A minibinder for a DUF4919 domain-containing protein

The target, a DUF4919 domain-containing protein: MRATLFSGMHRKIYVTTIFSLFSFCIFGQNINLDSIKIDVQNENSKFYYEKLIYKFKFDPTSLSDEEVKNLYYGKKFSNYKPHFFDTDYLDFTKNFAQGNLKKAIIYGEKYLEKDPINPEVLTYLEIAYRKKDKEAKNYYLYSLQSKTLLNCIMKNGDGKTKETAFKVNSVGEEYLIANILGKNIRTFKRTSSMEKDGTVDGFSKGNESIYFMVFEDIENFK

The starting binder: VDTDALLETTLDAIERNEVRDADELLDFILDEFPELTDDQRRAVRRFIDRYKDAISDILQNHAEADSEFAKQFIQTGAARILSRIARLVA

A model of the two together, with the target as the first chain:
Amino acid sequence: MRATLFSGMHRKIYVTTIFSLFSFCIFGQNINLDSIKIDVQNENSKFYYEKLIYKFKFDPTSLSDEEVKNLYYGKKFSNYKPHFFDTDYLDFTKNFAQGNLKKAIIYGEKYLEKDPINPEVLTYLEIAYRKKDKEAKNYYLYSLQSKTLLNCIMKNGDGKTKETAFKVNSVGEEYLIANILGKNIRTFKRTSSMEKDGTVDGFSKGNESIYFMVFEDIENFK
Amino acid sequence: VDTDALLETTLDAIERNEVRDADELLDFILDEFPELTDDQRRAVRRFIDRYKDAISDILQNHAEADSEFAKQFIQTGAARILSRIARLVA
Repeated sequence: MRATLFSGMHRKIYVTTIFSLFSFCIFGQNINLDSIKIDVQNENSKFYYEKLIYKFKFDPTSLSDEEVKNLYYGKKFSNYKPHFFDTDYLDFTKNFAQGNLKKAIIYGEKYLEKDPINPEVLTYLEIAYRKKDKEAKNYYLYSLQSKTLLNCIMKNGDGKTKETAFKVNSVGEEYLIANILGKNIRTFKRTSSMEKDGTVDGFSKGNESIYFMVFEDIENFK
Repeated sequence: VDTDALLETTLDAIERNEVRDADELLDFILDEFPELTDDQRRAVRRFIDRYKDAISDILQNHAEADSEFAKQFIQTGAARILSRIARLVA
């Protein structure tokens, strides 16, 4: 009887302690977009964007944490800028949503040629391949690439406050991160405030909250 | 204009199938937010008209799949559209 009670109490304490330590390790980091812009555009930098793209496509595990940070957050200063209304992206999402996995893969791979640093499309391409053939290993690179980018996002914020917000390139990555954390933010109250480098989105429901800083926006339109 | 109210009210209307294409989105926003300036109304109209087919496709077609991705995509697509509109009127 006492051993069962102690076992349950030890699991609760252990999980709480680990989560608290993990939060402290994450929330102190900032993204310096001005520095990243300079470094990814400099042909002589080790963070030159074409060098980072080559390493990412060849072997994502060869990238250091700092290289991945420049790769992901430097995307907005590159030729690989996302365009939400890109027809290959829209055809990807349409066919994936309809269960047309063959077409979804075709369009998703075409879109990745333009936007290879997209954890949303990489994650859903992995899922599409896995649903099409559980025994196939075609999705292994996409899984490794998406995890590389998601780990970068998770290392640079904890989402608990506006100041420690997860920092993402797009709204789609907000929903992706929330889903990974087991939060159905469709049911949360949403707030948005404009900042210098993008938009801070807050989602709350009762005592739960999660915050995102979204750096990229669709076309500036006046 | 209260951009949080714009986001929340319009997302709710999309979820209830009250806004199902780009024309209905424009009409809804202009009707529900009469405090928009003439410049803001023109900016919203220009954005929706420019991306009319894509917005309508997002609102109409992606909801038809019965997967968790389809459910998330409708909300994600709508949130992307409305985040841009909120920025136009901020």

The site includes the target's loop residues Phe84 and Phe85, helical surfaces around Phe96, Tyr175 and Phe221, and a strand bearing Arg190. The binder meets it with helices 1, 3 and 4. All structures and binding effects here are computed, not measured. Each step mutates the best design so far, called the template.

Step 1 makes Arg50→Tyr and Ser67→Ala, and this variant is predicted to bind less tightly than the template. Tyr50 rests against target Phe221, while binder Arg84 loses that contact, so the two may compete. Position 67 has no steady contact either way.

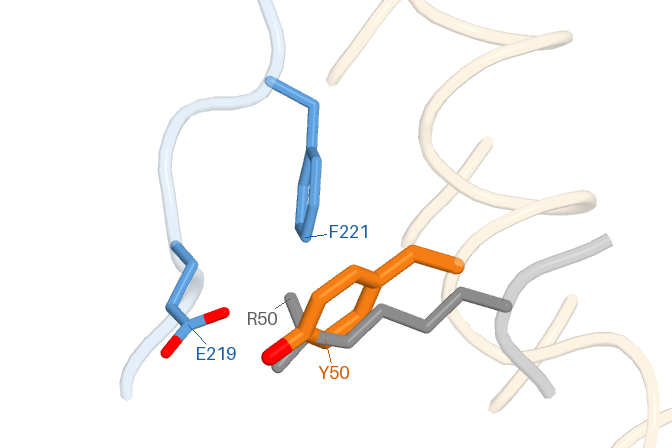
Arg50→Tyr beside target Glu219 and Phe221, with the old side chain gray, the new one orange and target residues blue. Dashes in these pictures mark polar contacts in a single prediction; the description keeps to bonds found in a majority of the models.

In step 2, predicted binding after Gln72→Val is reduced. On helix 4, glutamine hydrogen-bonds to target Asn179, whereas valine has no polar group and only grazes target Arg186. Binder Glu15 also loses its salt bridge to that arginine. Both polar losses may contribute.

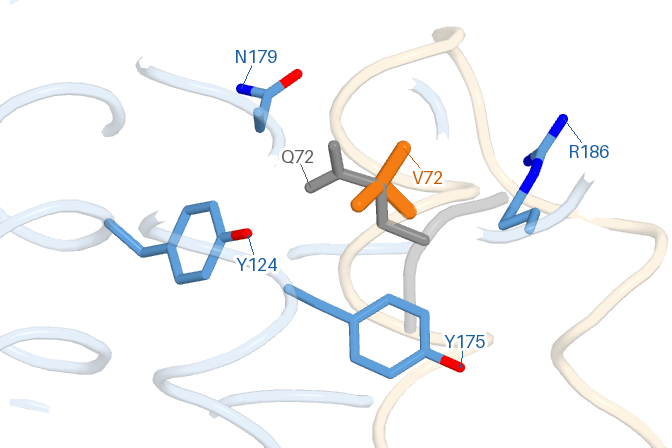
Gln72→Val beside target Asn179 and Arg186.

With Arg84→Val in step 3, the binder's hold is expected to tighten. This helix 4 position gives up a hydrogen bond to the backbone of target Ile218 but still lies against Ile218 and Phe221. A compact nonpolar side chain plausibly suits those greasy neighbors better than a long charged one. The variant becomes the template.

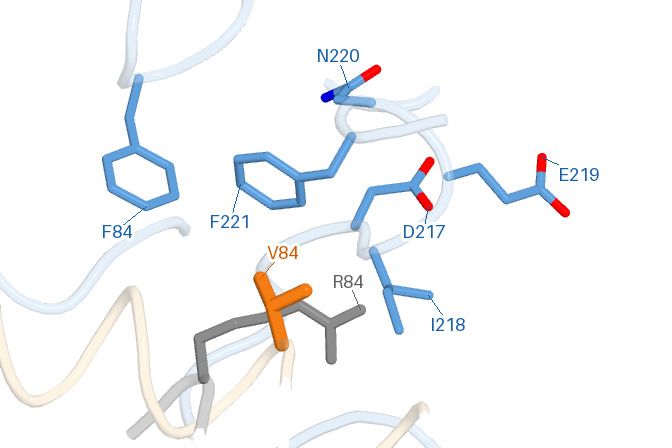
Arg84→Val beside target Ile218 and Phe221.

Step 4 combines Asp4→Leu, Leu7→Ala, Ile58→Ala and Phe69→Ile, giving a variant predicted to bind far less tightly. Ala7 no longer reaches target Ser192, Ala58 loses target Phe85 and Leu90, and Ile69 loses target Thr93 and Ala97. The binder shifts, with Leu4 meeting target Arg190. Stripping packing from several helices at once is the likely cost.

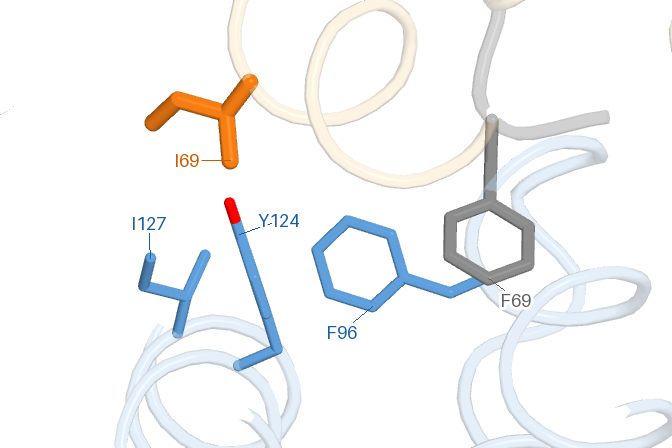
Phe69→Ile beside target Phe96 and Tyr124, with the old binder laid onto the new pose.

Step 5 tests Phe69→Ile alone, and modelled binding is about unchanged. Isoleucine keeps only target Phe96, but binder Phe73 picks up target Phe92 and Phe96, perhaps compensating. This mutation alone therefore does not explain step 4. The template keeps Phe69.

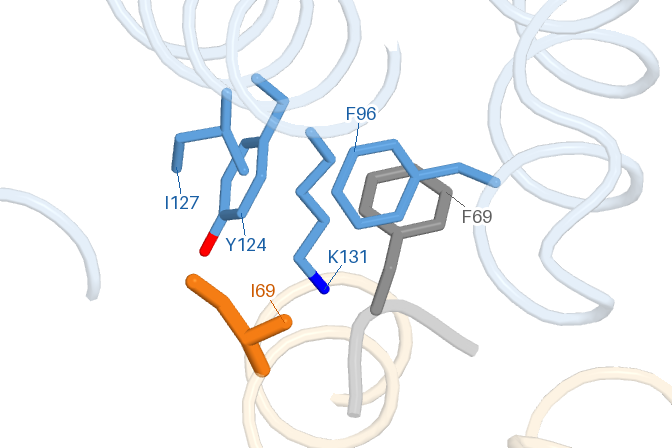
Phe69→Ile beside target Phe96, Tyr124 and Lys131, with the old binder laid onto the new pose.

Given Asp57→Arg and Val84→Leu in step 6, the predicted hold stays about the same. Arg57, on helix 3, lies along target Leu90 and forms a salt bridge with target Asp91, while Leu84 additionally reaches target Phe84. The added contacts bring no evident gain, and neither mutation is kept.

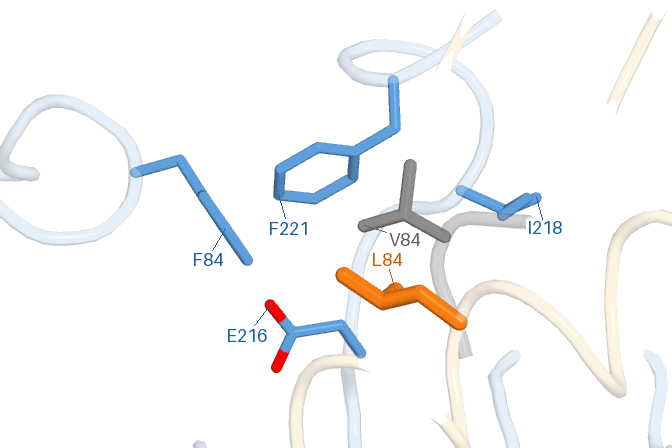
Val84→Leu beside target Phe84, Ile218 and Phe221.

The step 7 variant, with Asp57→Trp, Ala70→Phe, Thr76→Asn and Ser83→Thr, is predicted to bind less tightly. The new rings meet target Lys94 and Ala97, Asn76 hydrogen-bonds to the backbone of target Gly172, and Thr83 only skims the surface. Binder Ile58 and Gln72 lose target Leu90 and Tyr124, respectively, so the additions may disturb existing contacts.

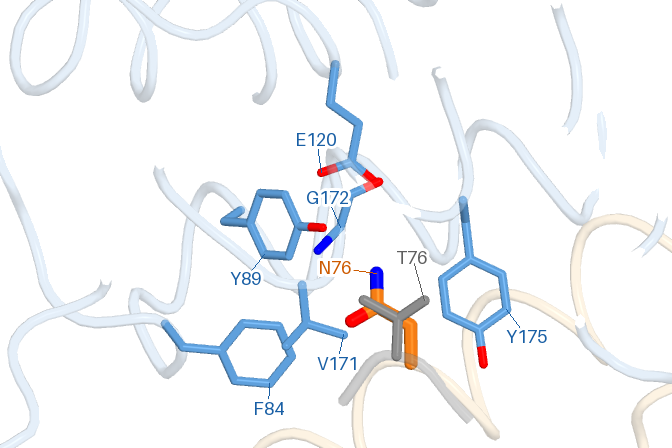
Thr76→Asn beside target Val171, Gly172 and Tyr175.

In step 8, computed binding after Ile74→His improves. Isoleucine has no lasting target contact, whereas histidine settles against target Ala97, and its helix 4 neighbor Phe73 gains target Phe96 and Ala97. This stretch of helix may now seat better. His74 joins the template.

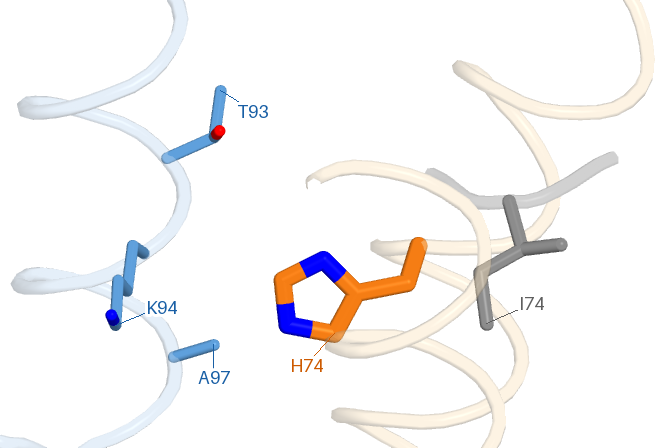
Ile74→His beside target Thr93, Lys94 and Ala97.

With Glu68→Val and Ala79→Ser in step 9, the hold is expected to loosen. On helix 4, Val68 forfeits a salt bridge to target Arg186. Ser79 stays against target Tyr175 and hydrogen-bonds to target Arg190, but binder Leu11 and Gln75 lose that arginine. The new bond may merely replace older contacts.

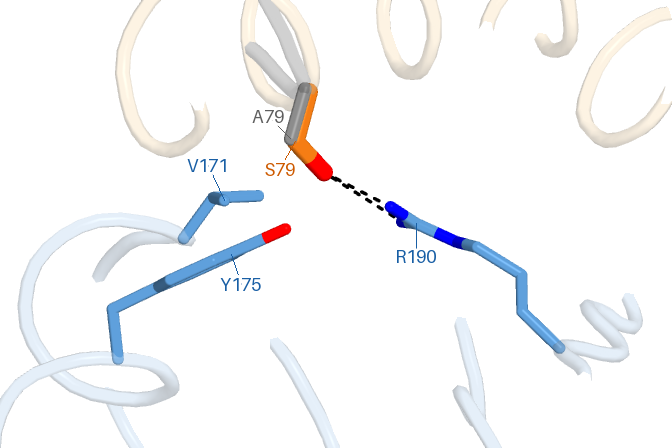
Ala79→Ser beside target Tyr175 and Arg190.

Step 10 pairs Leu7→Phe with Gln75→Leu, and the variant is predicted to bind more tightly. On helix 1, Leu7 only brushes target Ser192, whereas Phe7 lies against target Arg190; aromatic rings often pair well with arginine. Leu75 stays on target Arg186 but drops hydrogen bonds to target Tyr175 and Arg190. Either mutation could be responsible, and both carry forward.

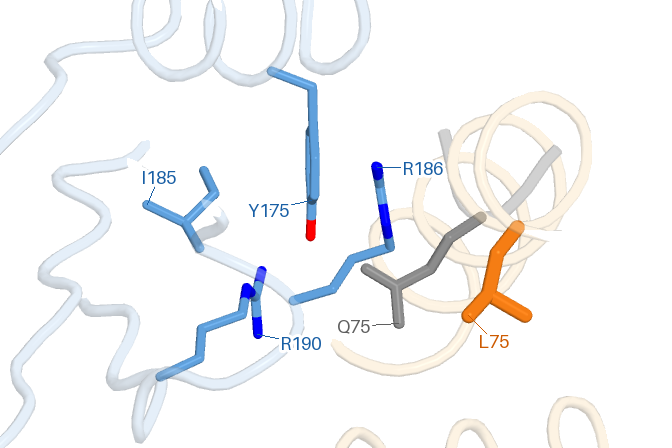
Gln75→Leu beside target Tyr175, Arg186 and Arg190.

In step 11, predicted binding after Arg80→Glu is about unchanged. This helix 4 position loses its salt bridge to target Glu216 and puts a negative charge near target Glu120. It still touches target Phe84 and Val171, and a new hydrogen bond to the backbone of target Gly172 may offset the cost. Arg80 stays.

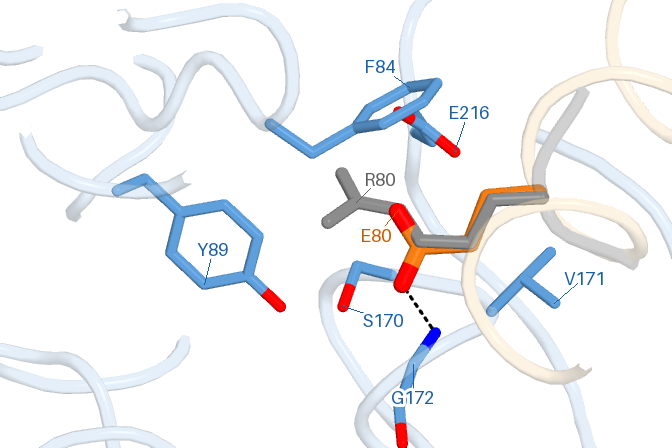
Arg80→Glu beside target Phe84, Val171, Gly172 and Glu216.

With Phe7→Tyr, Asp57→Arg, Thr76→Ile and Ala90→Ser in step 12, the modelled hold tightens. Tyr7 keeps target Arg190, Arg57 again bridges to target Asp91, Ile76 offers target Tyr175 a more hydrophobic partner, and Ser90 engages target Met194 more fully. The salt bridge is a tempting explanation, but it also appears in step 6 without a net gain. All four enter the template.

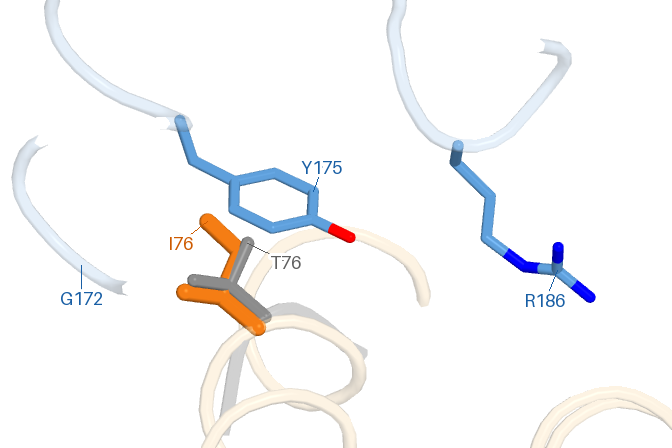
Thr76→Ile beside target Gly172, Tyr175 and Arg186.

The step 13 variant, with Tyr7→Glu and Ile76→Phe, is predicted to bind less tightly. Glu7 adds a salt bridge to target Arg190 and Phe76 still meets target Tyr175, so the contacts offer little explanation. Losing the ring at 7 or adding bulk at 76 could be responsible.

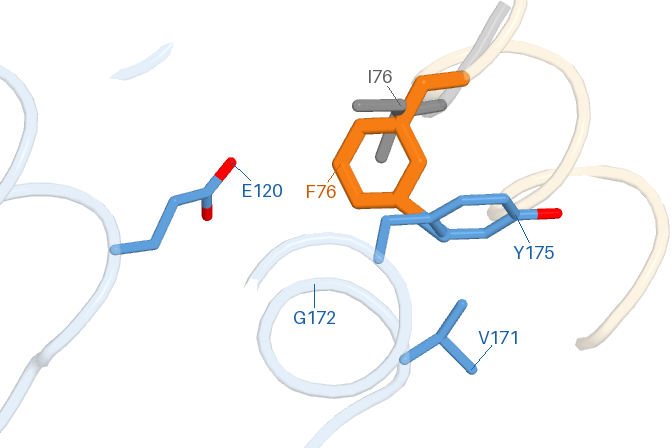
Ile76→Phe beside target Val171, Gly172 and Tyr175.

In step 14, computed binding after Phe73→Tyr is essentially level. Tyrosine hydrogen-bonds to target Glu120 but leaves target Phe96 and Ala97, and binder Arg80 loses its links to target Tyr89 and Glu120. The trade appears even, and Phe73 remains.

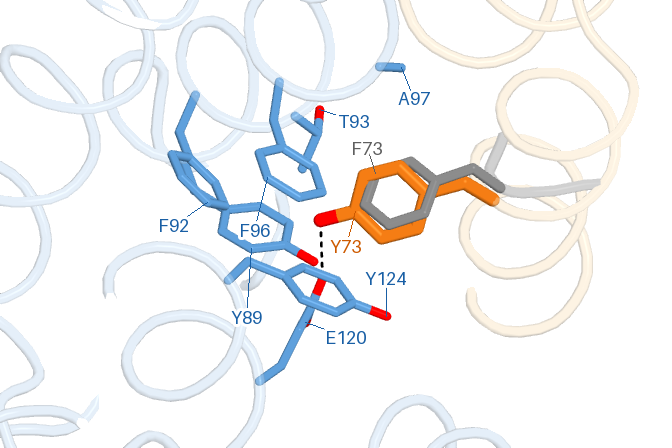
Phe73→Tyr beside target Thr93, Phe96, Glu120 and Tyr124.

Given Ile76→Val in step 15, the hold is expected to stay much the same. Valine still reaches target Tyr175, suggesting that a smaller branched side chain suffices, although binder Ala70 loses target Ala97. The template keeps Ile76.

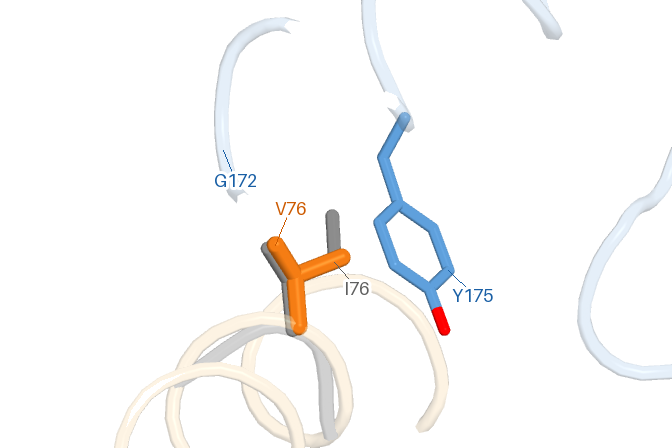
Ile76→Val beside target Gly172 and Tyr175.

The Asp4→Asn variant of step 16 is predicted to bind about as tightly as the template. Both side chains touch target Thr191 and hydrogen-bond to the backbone of target Ser192, so the charge at this helix 1 position seems dispensable. Asp4 stays.

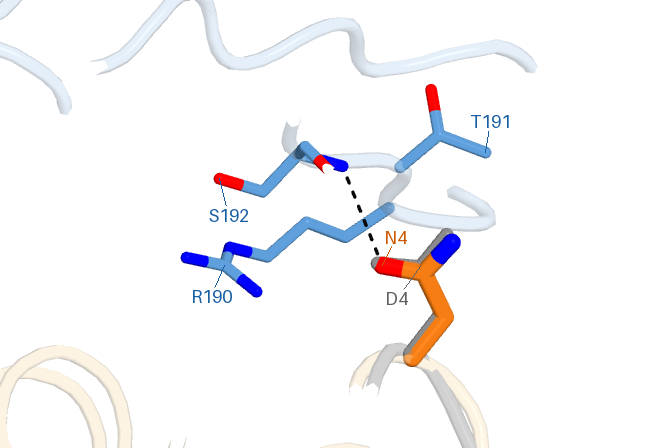
Asp4→Asn beside target Thr191 and Ser192.

In step 17, predicted binding after Asp4→Tyr, Tyr7→Asp, Arg80→Asn and Arg87→Val is greatly reduced. Tyr4 and Val87 lose hydrogen bonds to the target backbone at Ser192 and Glu216, respectively. Asn80 loses polar links to target Tyr89, Glu120 and Glu216. Together these losses probably outweigh Asp7's new salt bridge to target Arg190.

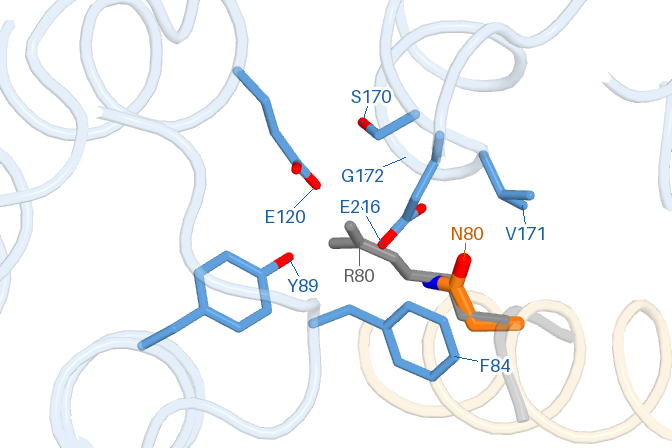
Arg80→Asn beside target Tyr89, Glu120 and Glu216.

With Arg50→Lys in step 18, the modelled hold is about the same. From helix 3, either side chain hydrogen-bonds to the target backbone at Asn220 and Lys222, so a long, positive donor of either kind seems adequate. Arg50 stays.

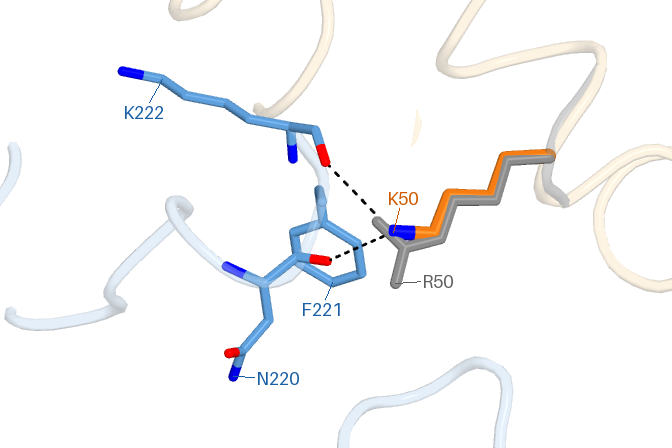
Arg50→Lys beside target Asn220, Phe221 and Lys222.

The best design is the step 12 template, predicted to bind far better than the start, with a confidently modelled interface. It carries Leu7→Tyr, Asp57→Arg, Ile74→His, Gln75→Leu, Thr76→Ile, Arg84→Val and Ala90→Ser.

Its sequence: VDTDALYETTLDAIERNEVRDADELLDFILDEFPELTDDQRRAVRRFIDRYKDAISRILQNHAEADSEFAKQFHLIGAARILSVIARLVS

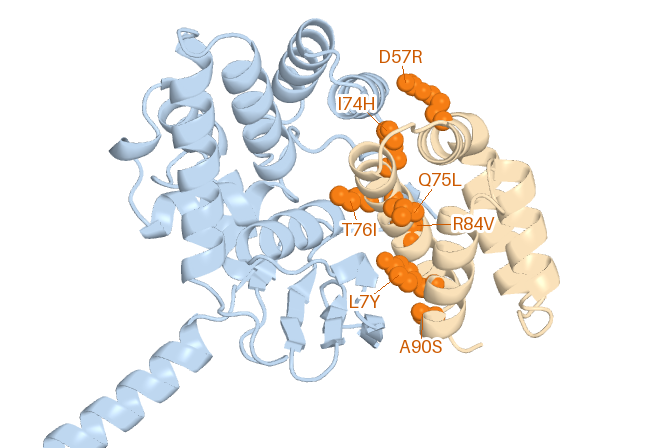
The final complex, with the target pale blue, the binder pale orange and side chains that differ from the start as orange spheres.

Against this target, the predictions favor a largely nonpolar binding face. Binder Phe47, Tyr51, Ala54, Ile55, Ile58 and Ile81 surround target Phe85, while binder Phe69 and Phe73 cover target Phe96. The clearest individual preferences are valine over arginine at binder position 84, against target Phe221, and histidine at 74, against target Ala97. Favored only in combinations are an aromatic ring at binder position 7, arginine at 57, leucine at 75, serine at 90 and isoleucine at 76, where valine does about as well.

The predictions also favor keeping side chains at binder positions 4 and 50 that can hydrogen-bond to the target backbone, and they tolerate either charge at 80. They disfavor valine at 72, trimming the packing residues 7, 58 and 69 together, and removing the polar links of 4, 80 and 87 together. Both variants with an acid at 7 fare worse, though each carries other mutations: a new salt bridge does not guarantee tighter predicted binding.